Side-chain changes in a nanobody against a Bacteroidia thioredoxin

An arginine projects from a helix of this Bacteroidia thioredoxin, right beside a patch of prolines, isoleucines and leucines, and that mixed surface is where our nanobody sits. The structures and every shift in binding described here come from computation, and none has been checked by measurement.

The target sequence: MLYTNLNHIESAEEYARILNENENVTIICGRMGPLCIPVYRIAEELEQKYSHVKIYDMEYDNPESYFFHALPEVQNLMEIPFTIYYKNGEVVKATAGLQTKNQIIAILDKEFAAPVNA

The starting nanobody: QVQLVESGGGSVQAGGSLRLSCAASGSISSDYIMAWFRQAPGKGREGVAVIDYMEFATDAVKGRFTISQDNAKNTLYLQMNSLKPEDTAMYYCAAIDVDADDADSTGSSPLFYWGQGTQVTVSS

A model of the two together, with the target as the first chain:
Amino acid sequence: MLYTNLNHIESAEEYARILNENENVTIICGRMGPLCIPVYRIAEELEQKYSHVKIYDMEYDNPESYFFHALPEVQNLMEIPFTIYYKNGEVVKATAGLQTKNQIIAILDKEFAAPVNA
Amino acid sequence: QVQLVESGGGSVQAGGSLRLSCAASGSISSDYIMAWFRQAPGKGREGVAVIDYMEFATDAVKGRFTISQDNAKNTLYLQMNSLKPEDTAMYYCAAIDVDADDADSTGSSPLFYWGQGTQVTVSS
């Protein structure tokens, strides 16, 4: 179980529904470890600023996370957390390991432009 | 920025205990996520334990190692019990600044401040 303020994905069914229902989704797959926790804290802050992006986490060791491990974009990634950015249900960016706040912001701004009349 | 100095490493027989300390040059209570990492010879650096508002240890050491922090002394601790030969590594204290601005860095990684490390050697 992940101890974060993010919304959690606990099943493959939830994962599919979230991707079908939301245009801009970021999913952070990890554990409660020293490389993952900082990314969760950044994401909690950014969630408040990026209302057009849905941000979720999922436990790396959840048996239903097999679809993450099957993604071509993840196959060569060596370190958790895996941070996967989806637009209209398709992966547009994937990263491994710790990132700075500015690195995550750059990806969100590039892939998930804010609505023009926000 | 913060400077970190580890101490308390040494040699111990399997089943023994050690307590590592990490002295910080400034306040660590609100600005940083504090962690211990380790690196065994020929291996990459791996996370061991992290403290935010809760303490967590990775699976390899869960139940044996406990991270703690004394904010009044600006000191991070790692209590290591039931030590095994596979725990042999250089242990590093880390301060992680999730708010660091890449633009103001003098060329250092803006997320991590590392100590010099302290060696732990566990003989069978």
């Amino acid at each position: 179980m992940l101890y974060t303020n993010l919304n959690h994905i606990e099943s493959a069914e939830e994962y599919a529904r979230i991707l079908n229902e939301n245009e801009n989704v970021t999913i952070i797959c990890g554990r409660m470890g020293p490389l993952c926790i900082p990314v969760y804290r950044i994401a909690e802050e950014l969630e408040q600023k990026y209302s057009h992006v849905k941000i979720y986490d999922m436990e790396y060791d959840n048996p239903e996370s097999y679809f993450f491990h099957a993604l071509p974009e993840v196959q060569n990634l060596m370190e958790i957390p895996f941070t996967i950015y989806y637009k209209n249900g398709e992966v547009v960016k994937a990263t491994a390991g710790l990132q700075t706040k500015n690195q995550i912001i750059a990806i969100l701004d590039k892939e998930f432009a804010a609505p023009v009349n926000a | 920025q913060v400077q970190l100095v580890e101490s308390g490493g040494g040699s111990v027989q399997a089943g023994g205990s050690l307590r590592l300390s990490c002295a910080a040059s400034g306040s660590i209570s609100s600005d940083y996520i504090m962690a211990w990492f380790r690196q065994a010879p020929g291996k990459g650096r791996e996370g061991v334990a992290v403290i935010d508002y809760m303490e967590f240890a990775t699976d390899a050491v869960k139940g044996r190692f406990t991270i703690s922090q004394d904010n009044a002394k600006n000191t991070l601790y790692l209590q290591m019990n039931s030590l095994k030969p596979e725990d042999t590594a250089m242990y590093y204290c880390a301060a992680i600044d999730v708010d660091a601005d890449d633009a103001d860095s003098t060329g250092s990684s803006p997320l991590f401040y590392w100590g010099q490390g302290t060696q732990v050697t566990v003989s069978s």

Numbering is sequential along each chain, with no antibody scheme. Each mutant is compared with the parent sequence, the best design so far.

Ile33Glu is predicted to bind far worse than the parent sequence. The CDR1 isoleucine rests on target Pro38, whereas the mutant cannot be placed reliably. I suspect that burying a carboxylate against a proline ring is too costly.

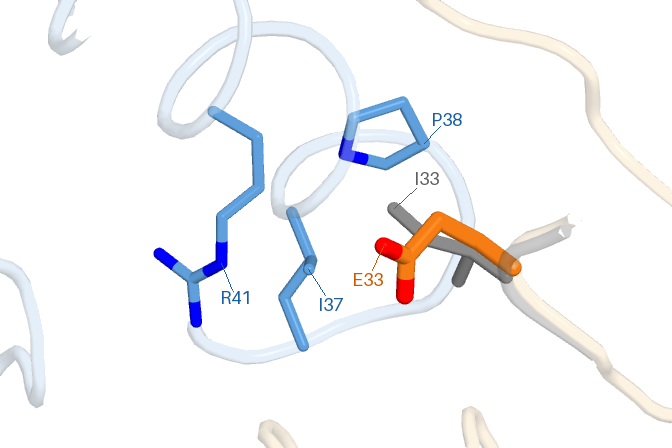
Ile33Glu laid onto the parent's pose, with the old side chain gray, the new one orange, and target Ile37, Pro38 and Arg41 blue. Each close-up shows one of several predicted models, with close polar atoms joined by dashes; the text follows the consensus of the predictions, so the two can differ.

The Phe56Met mutant, modelled in the complex, seems about as good a binder. In CDR2, phenylalanine covers target Tyr3, Met32 and Ile37, while methionine keeps only Met32. Binder Tyr53 loses its hydrogen bond to target Arg41, but binder Ile33 and Asp52 pick up Ile37, which may compensate.

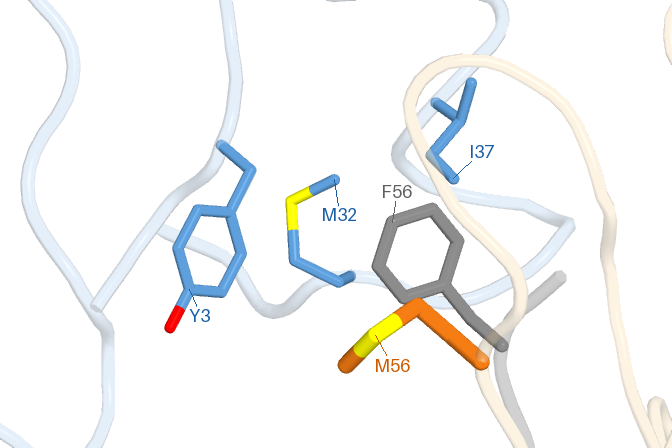
Phe56Met beside target Tyr3, Met32 and Ile37.

When it comes to Leu111Tyr, predicted binding stays about where it was. The CDR3 leucine lies along target Leu98, Gln99 and Thr100, and tyrosine touches only Thr100, so the exact fit appears negotiable.

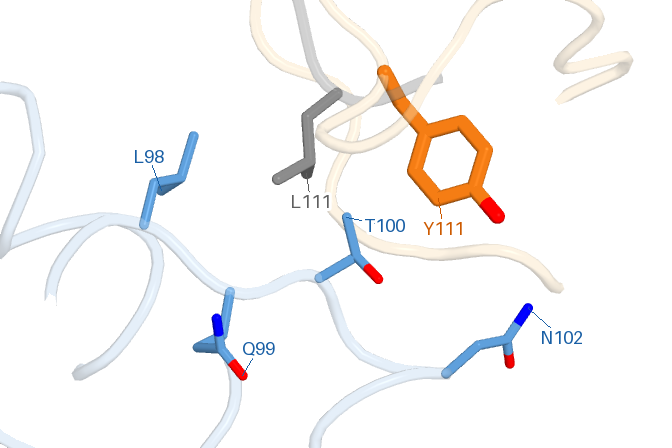
Leu111Tyr with target Leu98, Gln99, Thr100 and Asn102.

Introduced into this binder, Phe56Trp is a predicted setback. The indole keeps target Tyr3 but trades Met32 and Ile37 for Thr4. The pose shifts, taking binder Phe37 off target Leu35 and binder Val50 off target Gly33 and Pro34. The larger ring probably cannot fit without disturbing that packing.

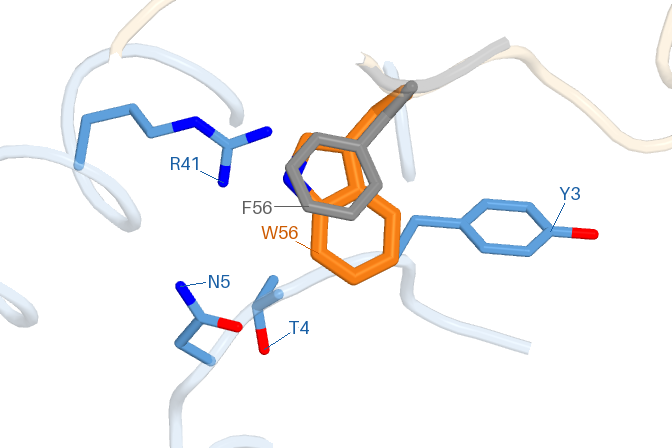
Phe56Trp, with the old binder laid onto the new pose, near target Tyr3, Thr4, Asn5 and Arg41.

Consider Phe112Trp, which leaves computed binding essentially alone. This CDR3 ring keeps target Leu98 and exchanges Leu35 for Pro38, while binder Leu111 comes away from Leu98 and Thr100. One nonpolar arrangement seems to substitute for another.

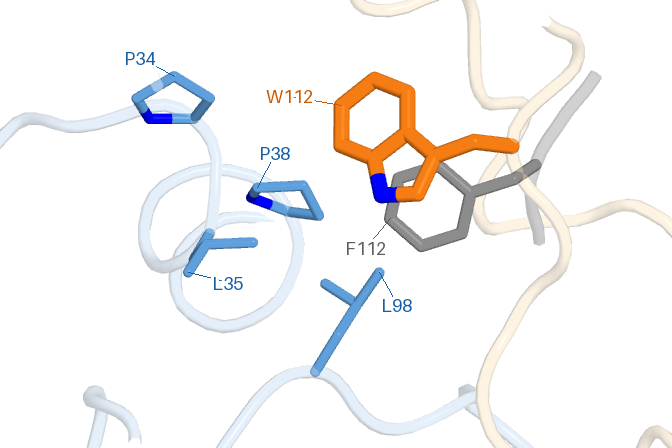
Phe112Trp among target Pro34, Leu35, Pro38 and Leu98.

If we introduce Phe56Tyr + Leu111Asn, we see much looser predicted binding. Tyrosine holds target Met32 and Ile37 but loses Tyr3, and asparagine merely grazes Thr100 on the target loop that leucine covered. The hydrogen bond from binder Tyr53 to target Arg41 goes too. Lost nonpolar packing is a plausible cause, though the blame cannot be divided.

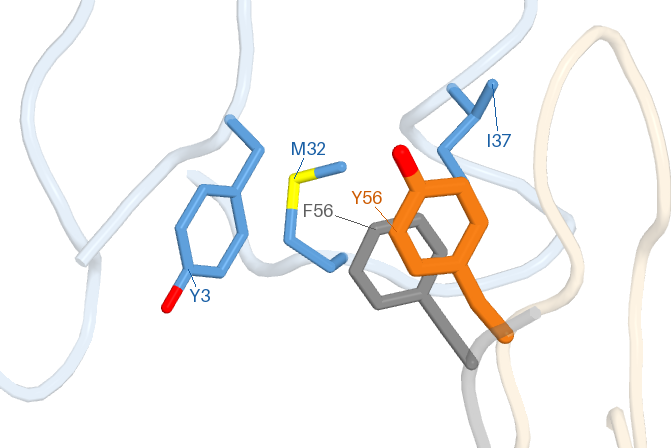
Phe56Tyr with target Tyr3, Met32 and Ile37.

Against the parent sequence, Asp31Asn + Ser109Asp is predicted to bind better. Neither position, in CDR1 and CDR3 respectively, touches the target consistently before or after. Elsewhere, binder Ile33 gains target Ile37 and Arg41, binder Asp52 gains Ile37, and binder Tyr53 loses its hydrogen bond to Arg41. The effect may be indirect, but the contacts do not explain it or single out either change. Both are carried forward.

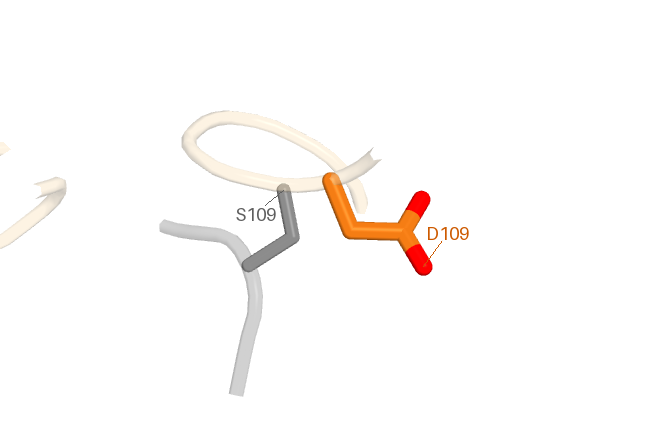
Ser109Asp, with the old binder laid onto the new pose and no target residue close enough to draw.

Modelled with the target, Pro110Leu looks no different as a binder. The CDR3 proline leans on target Thr100 and leucine finds no lasting partner, suggesting that this contact is dispensable.

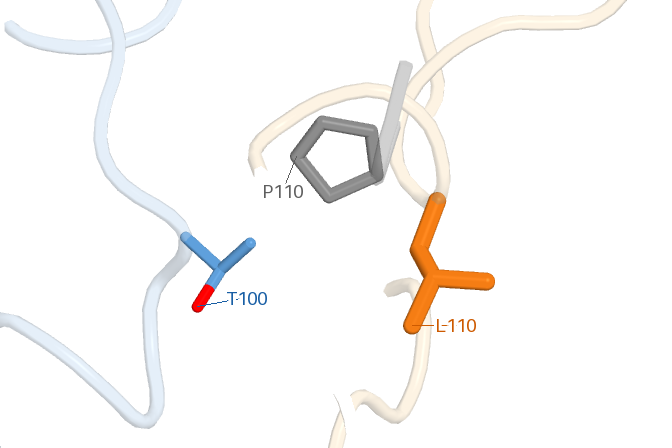
Pro110Leu near target Thr100.

With Ile33Val, predicted binding gets worse. Isoleucine now spans target Ile37, Pro38 and Arg41, while valine, one carbon smaller, reaches only Pro38. Being nonpolar is apparently not enough here without the reach.

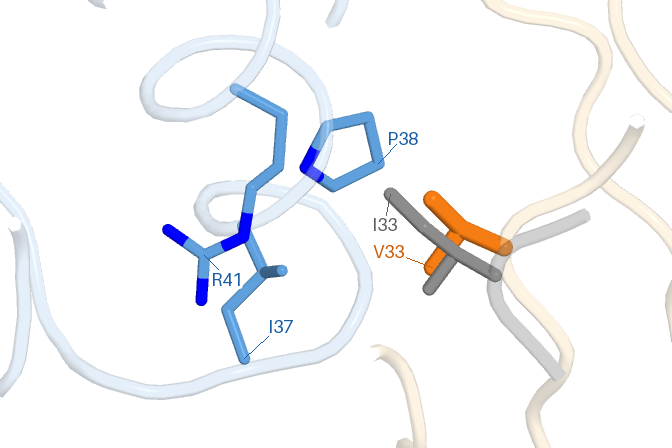
Ile33Val facing target Ile37, Pro38 and Arg41.

Placed in this binder, Ile96Tyr is a neutral change for computed binding. The CDR3 isoleucine touches only target Pro38, and tyrosine adds Ile42, Leu98 and a hydrogen bond to the Gln99 backbone. However, binder Val98 leaves target Pro38 and Ile42 for Arg41, so the ring may largely be taking over a neighbour's job.

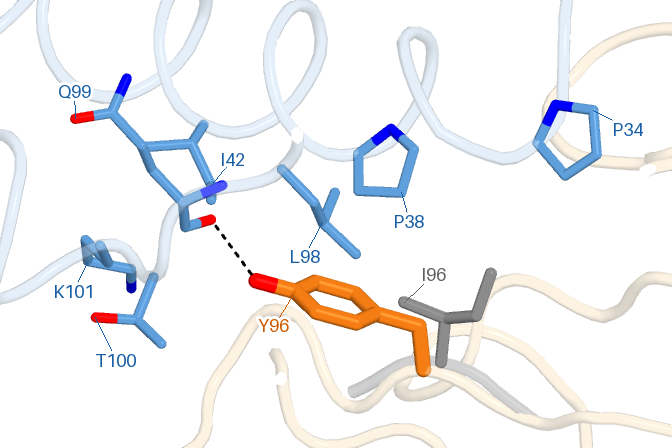
Ile96Tyr amid target residues including Pro38, Ile42, Leu98 and Gln99.

Take Phe112Tyr, which is expected to worsen binding. Both rings lie against target Leu98, so the contacts offer no explanation. Since tryptophan was tolerated, I would suspect a poorly accommodated hydroxyl before size.

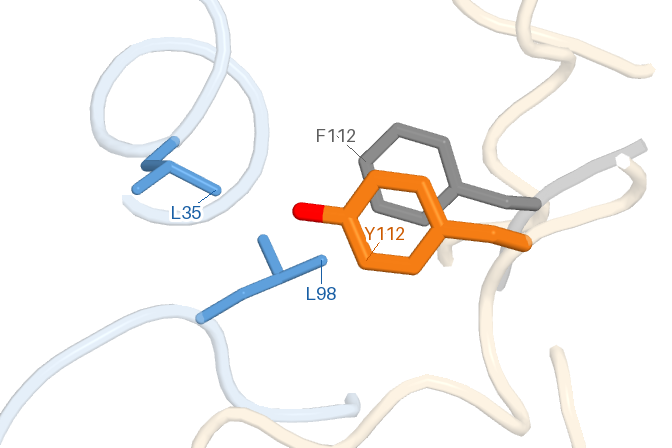
Phe112Tyr beside target Leu35 and Leu98.

If we make Tyr53Arg, the prediction is tighter binding. The CDR2 tyrosine rests against target Arg41, whereas arginine forms a salt bridge with target Glu44, a helical turn further on. That pairing seems to outweigh having another positive charge close to Arg41. The change joins the parent sequence.

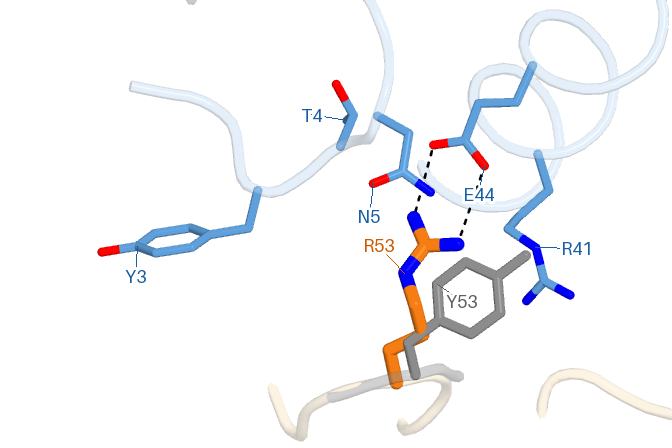
Tyr53Arg with target Arg41 and Glu44, alongside Tyr3, Thr4 and Asn5.

Arg53Thr + Phe56Tyr is computed to bind far worse than this new parent. Threonine loses the bridge to target Glu44 and scarcely reaches Arg41, while tyrosine retains target Tyr3, Met32 and Ile37. Binder Pro110 also leaves target Thr100. The missing bridge is the obvious suspect, but the added hydroxyl may contribute.

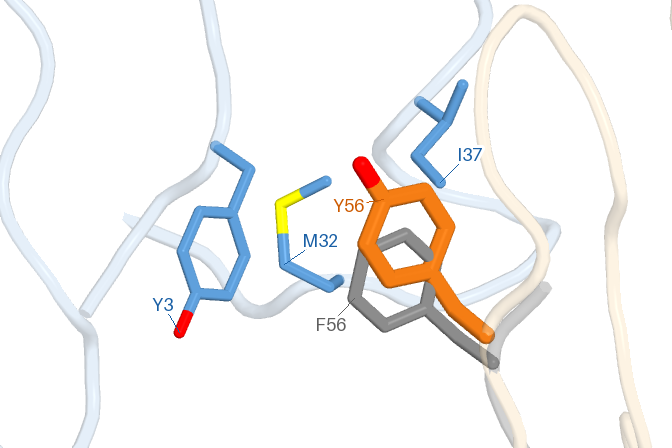
Phe56Tyr against target Tyr3, Met32 and Ile37.

The Ile33Val + Phe56Tyr mutant, as modelled, seems a weaker binder. Valine keeps target Ile37 and Pro38 and adds Arg41, tyrosine keeps phenylalanine's partners, and the backbone of binder Ser30 gains a hydrogen bond to Arg41. These contacts do not account for the loss. Valine was already unfavorable alone, so fit may matter at position 33 beyond simple reach, and tyrosine's share remains unknown.

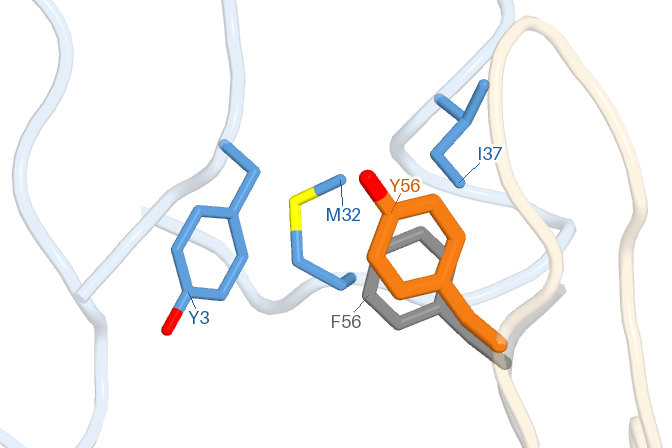
The Phe56Tyr change of this pair, with target Tyr3, Met32 and Ile37.

As for Asp52Tyr, predicted binding holds roughly steady. The CDR2 aspartate's salt bridge with target Arg41 gives way to a hydrogen bond with Glu44, while packing against Ile37 and Arg41 persists. Binder Arg53 is no longer close to Arg41, and binder Phe56 loses Ile37. The gains and losses plausibly cancel.

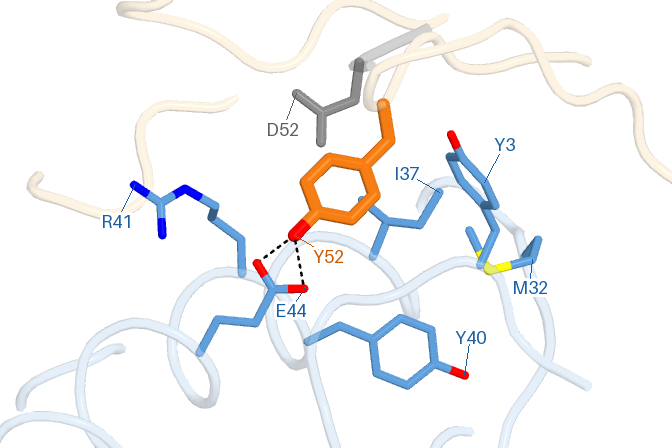
Asp52Tyr among target residues including Ile37, Tyr40, Arg41 and Glu44.

Introduced together, Val50Met + Val98Ile are a large setback for predicted binding. Methionine in CDR2 still meets target Gly33, Pro34 and Ile37, and isoleucine in CDR3 adds target Arg41 to Pro38 and Ile42. Yet binder Ile33 loses target Ile37, and framework Phe37 loses target Leu35. Extra bulk at either position, or both, may prop the surfaces apart.

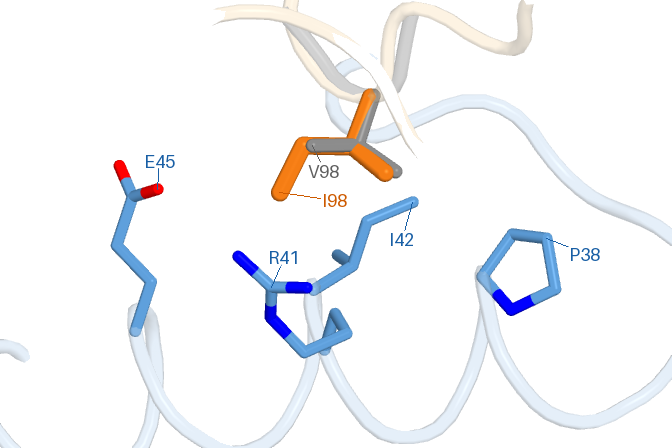
Val98Ile beside target Pro38, Arg41, Ile42 and Glu45.

Consider Phe112Tyr in the parent that now carries Arg53, where it again worsens predicted binding. Either ring still touches target Leu98, leaving the cause unseen, but the repeat supports the idea that a hydroxyl is unwelcome here.

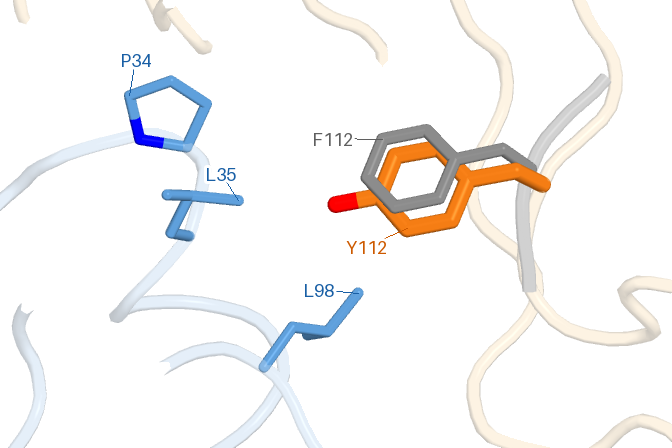
Phe112Tyr with target Pro34, Leu35 and Leu98.

The best design overall is Asp31Asn + Tyr53Arg + Ser109Asp. It is predicted to bind far better than the starting nanobody, and its interface is modelled with confidence.

Its sequence: QVQLVESGGGSVQAGGSLRLSCAASGSISSNYIMAWFRQAPGKGREGVAVIDRMEFATDAVKGRFTISQDNAKNTLYLQMNSLKPEDTAMYYCAAIDVDADDADSTGSDPLFYWGQGTQVTVSS

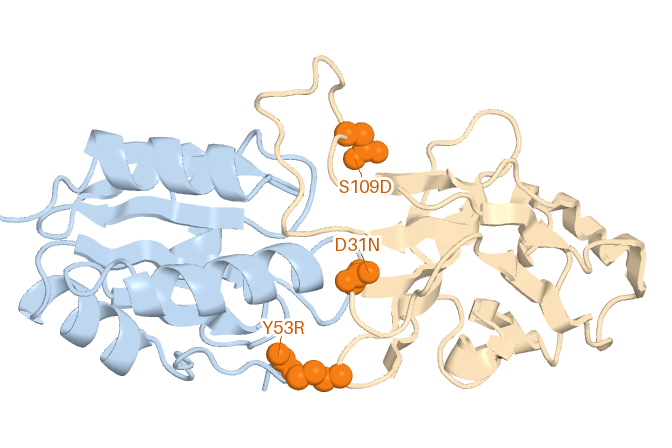
The whole final complex, with the target pale blue, the binder pale orange, and the side chains from Asp31Asn + Tyr53Arg + Ser109Asp as orange spheres.

What the predictions favor against this target is a closely fitted nonpolar centre with polar partners around it. Binder Ile33, Phe37, Val50, Ile96 and Val98 cover the target's surface from Gly33 to Ile42, flanked by binder Phe56 on target Tyr3, Met32 and Ile37, and binder Leu111 and Phe112 on target Leu98. Isoleucine is the best residue tried at 33. Methionine at 56, tyrosine at 96 or 111 and tryptophan at 112 are tolerated without predicted gain.

At the rim, the models favor arginine at binder position 53, paired with target Glu44, and accept aspartate or tyrosine at 52 against target Arg41. They also favor Asn31 and Asp109 as a pair, away from direct contact. Binder Asp99 pairs with target Lys101, and binder Asp101 and Asp102 hydrogen-bond to target Asn102, though no mutant tests these. The predictions argue against a negative charge or a smaller side chain at 33, tryptophan at 56 and tyrosine at 112. They also disfavor enlarging 50 and 98 together, and combining tyrosine at 56 with a small polar residue at 53 or 111.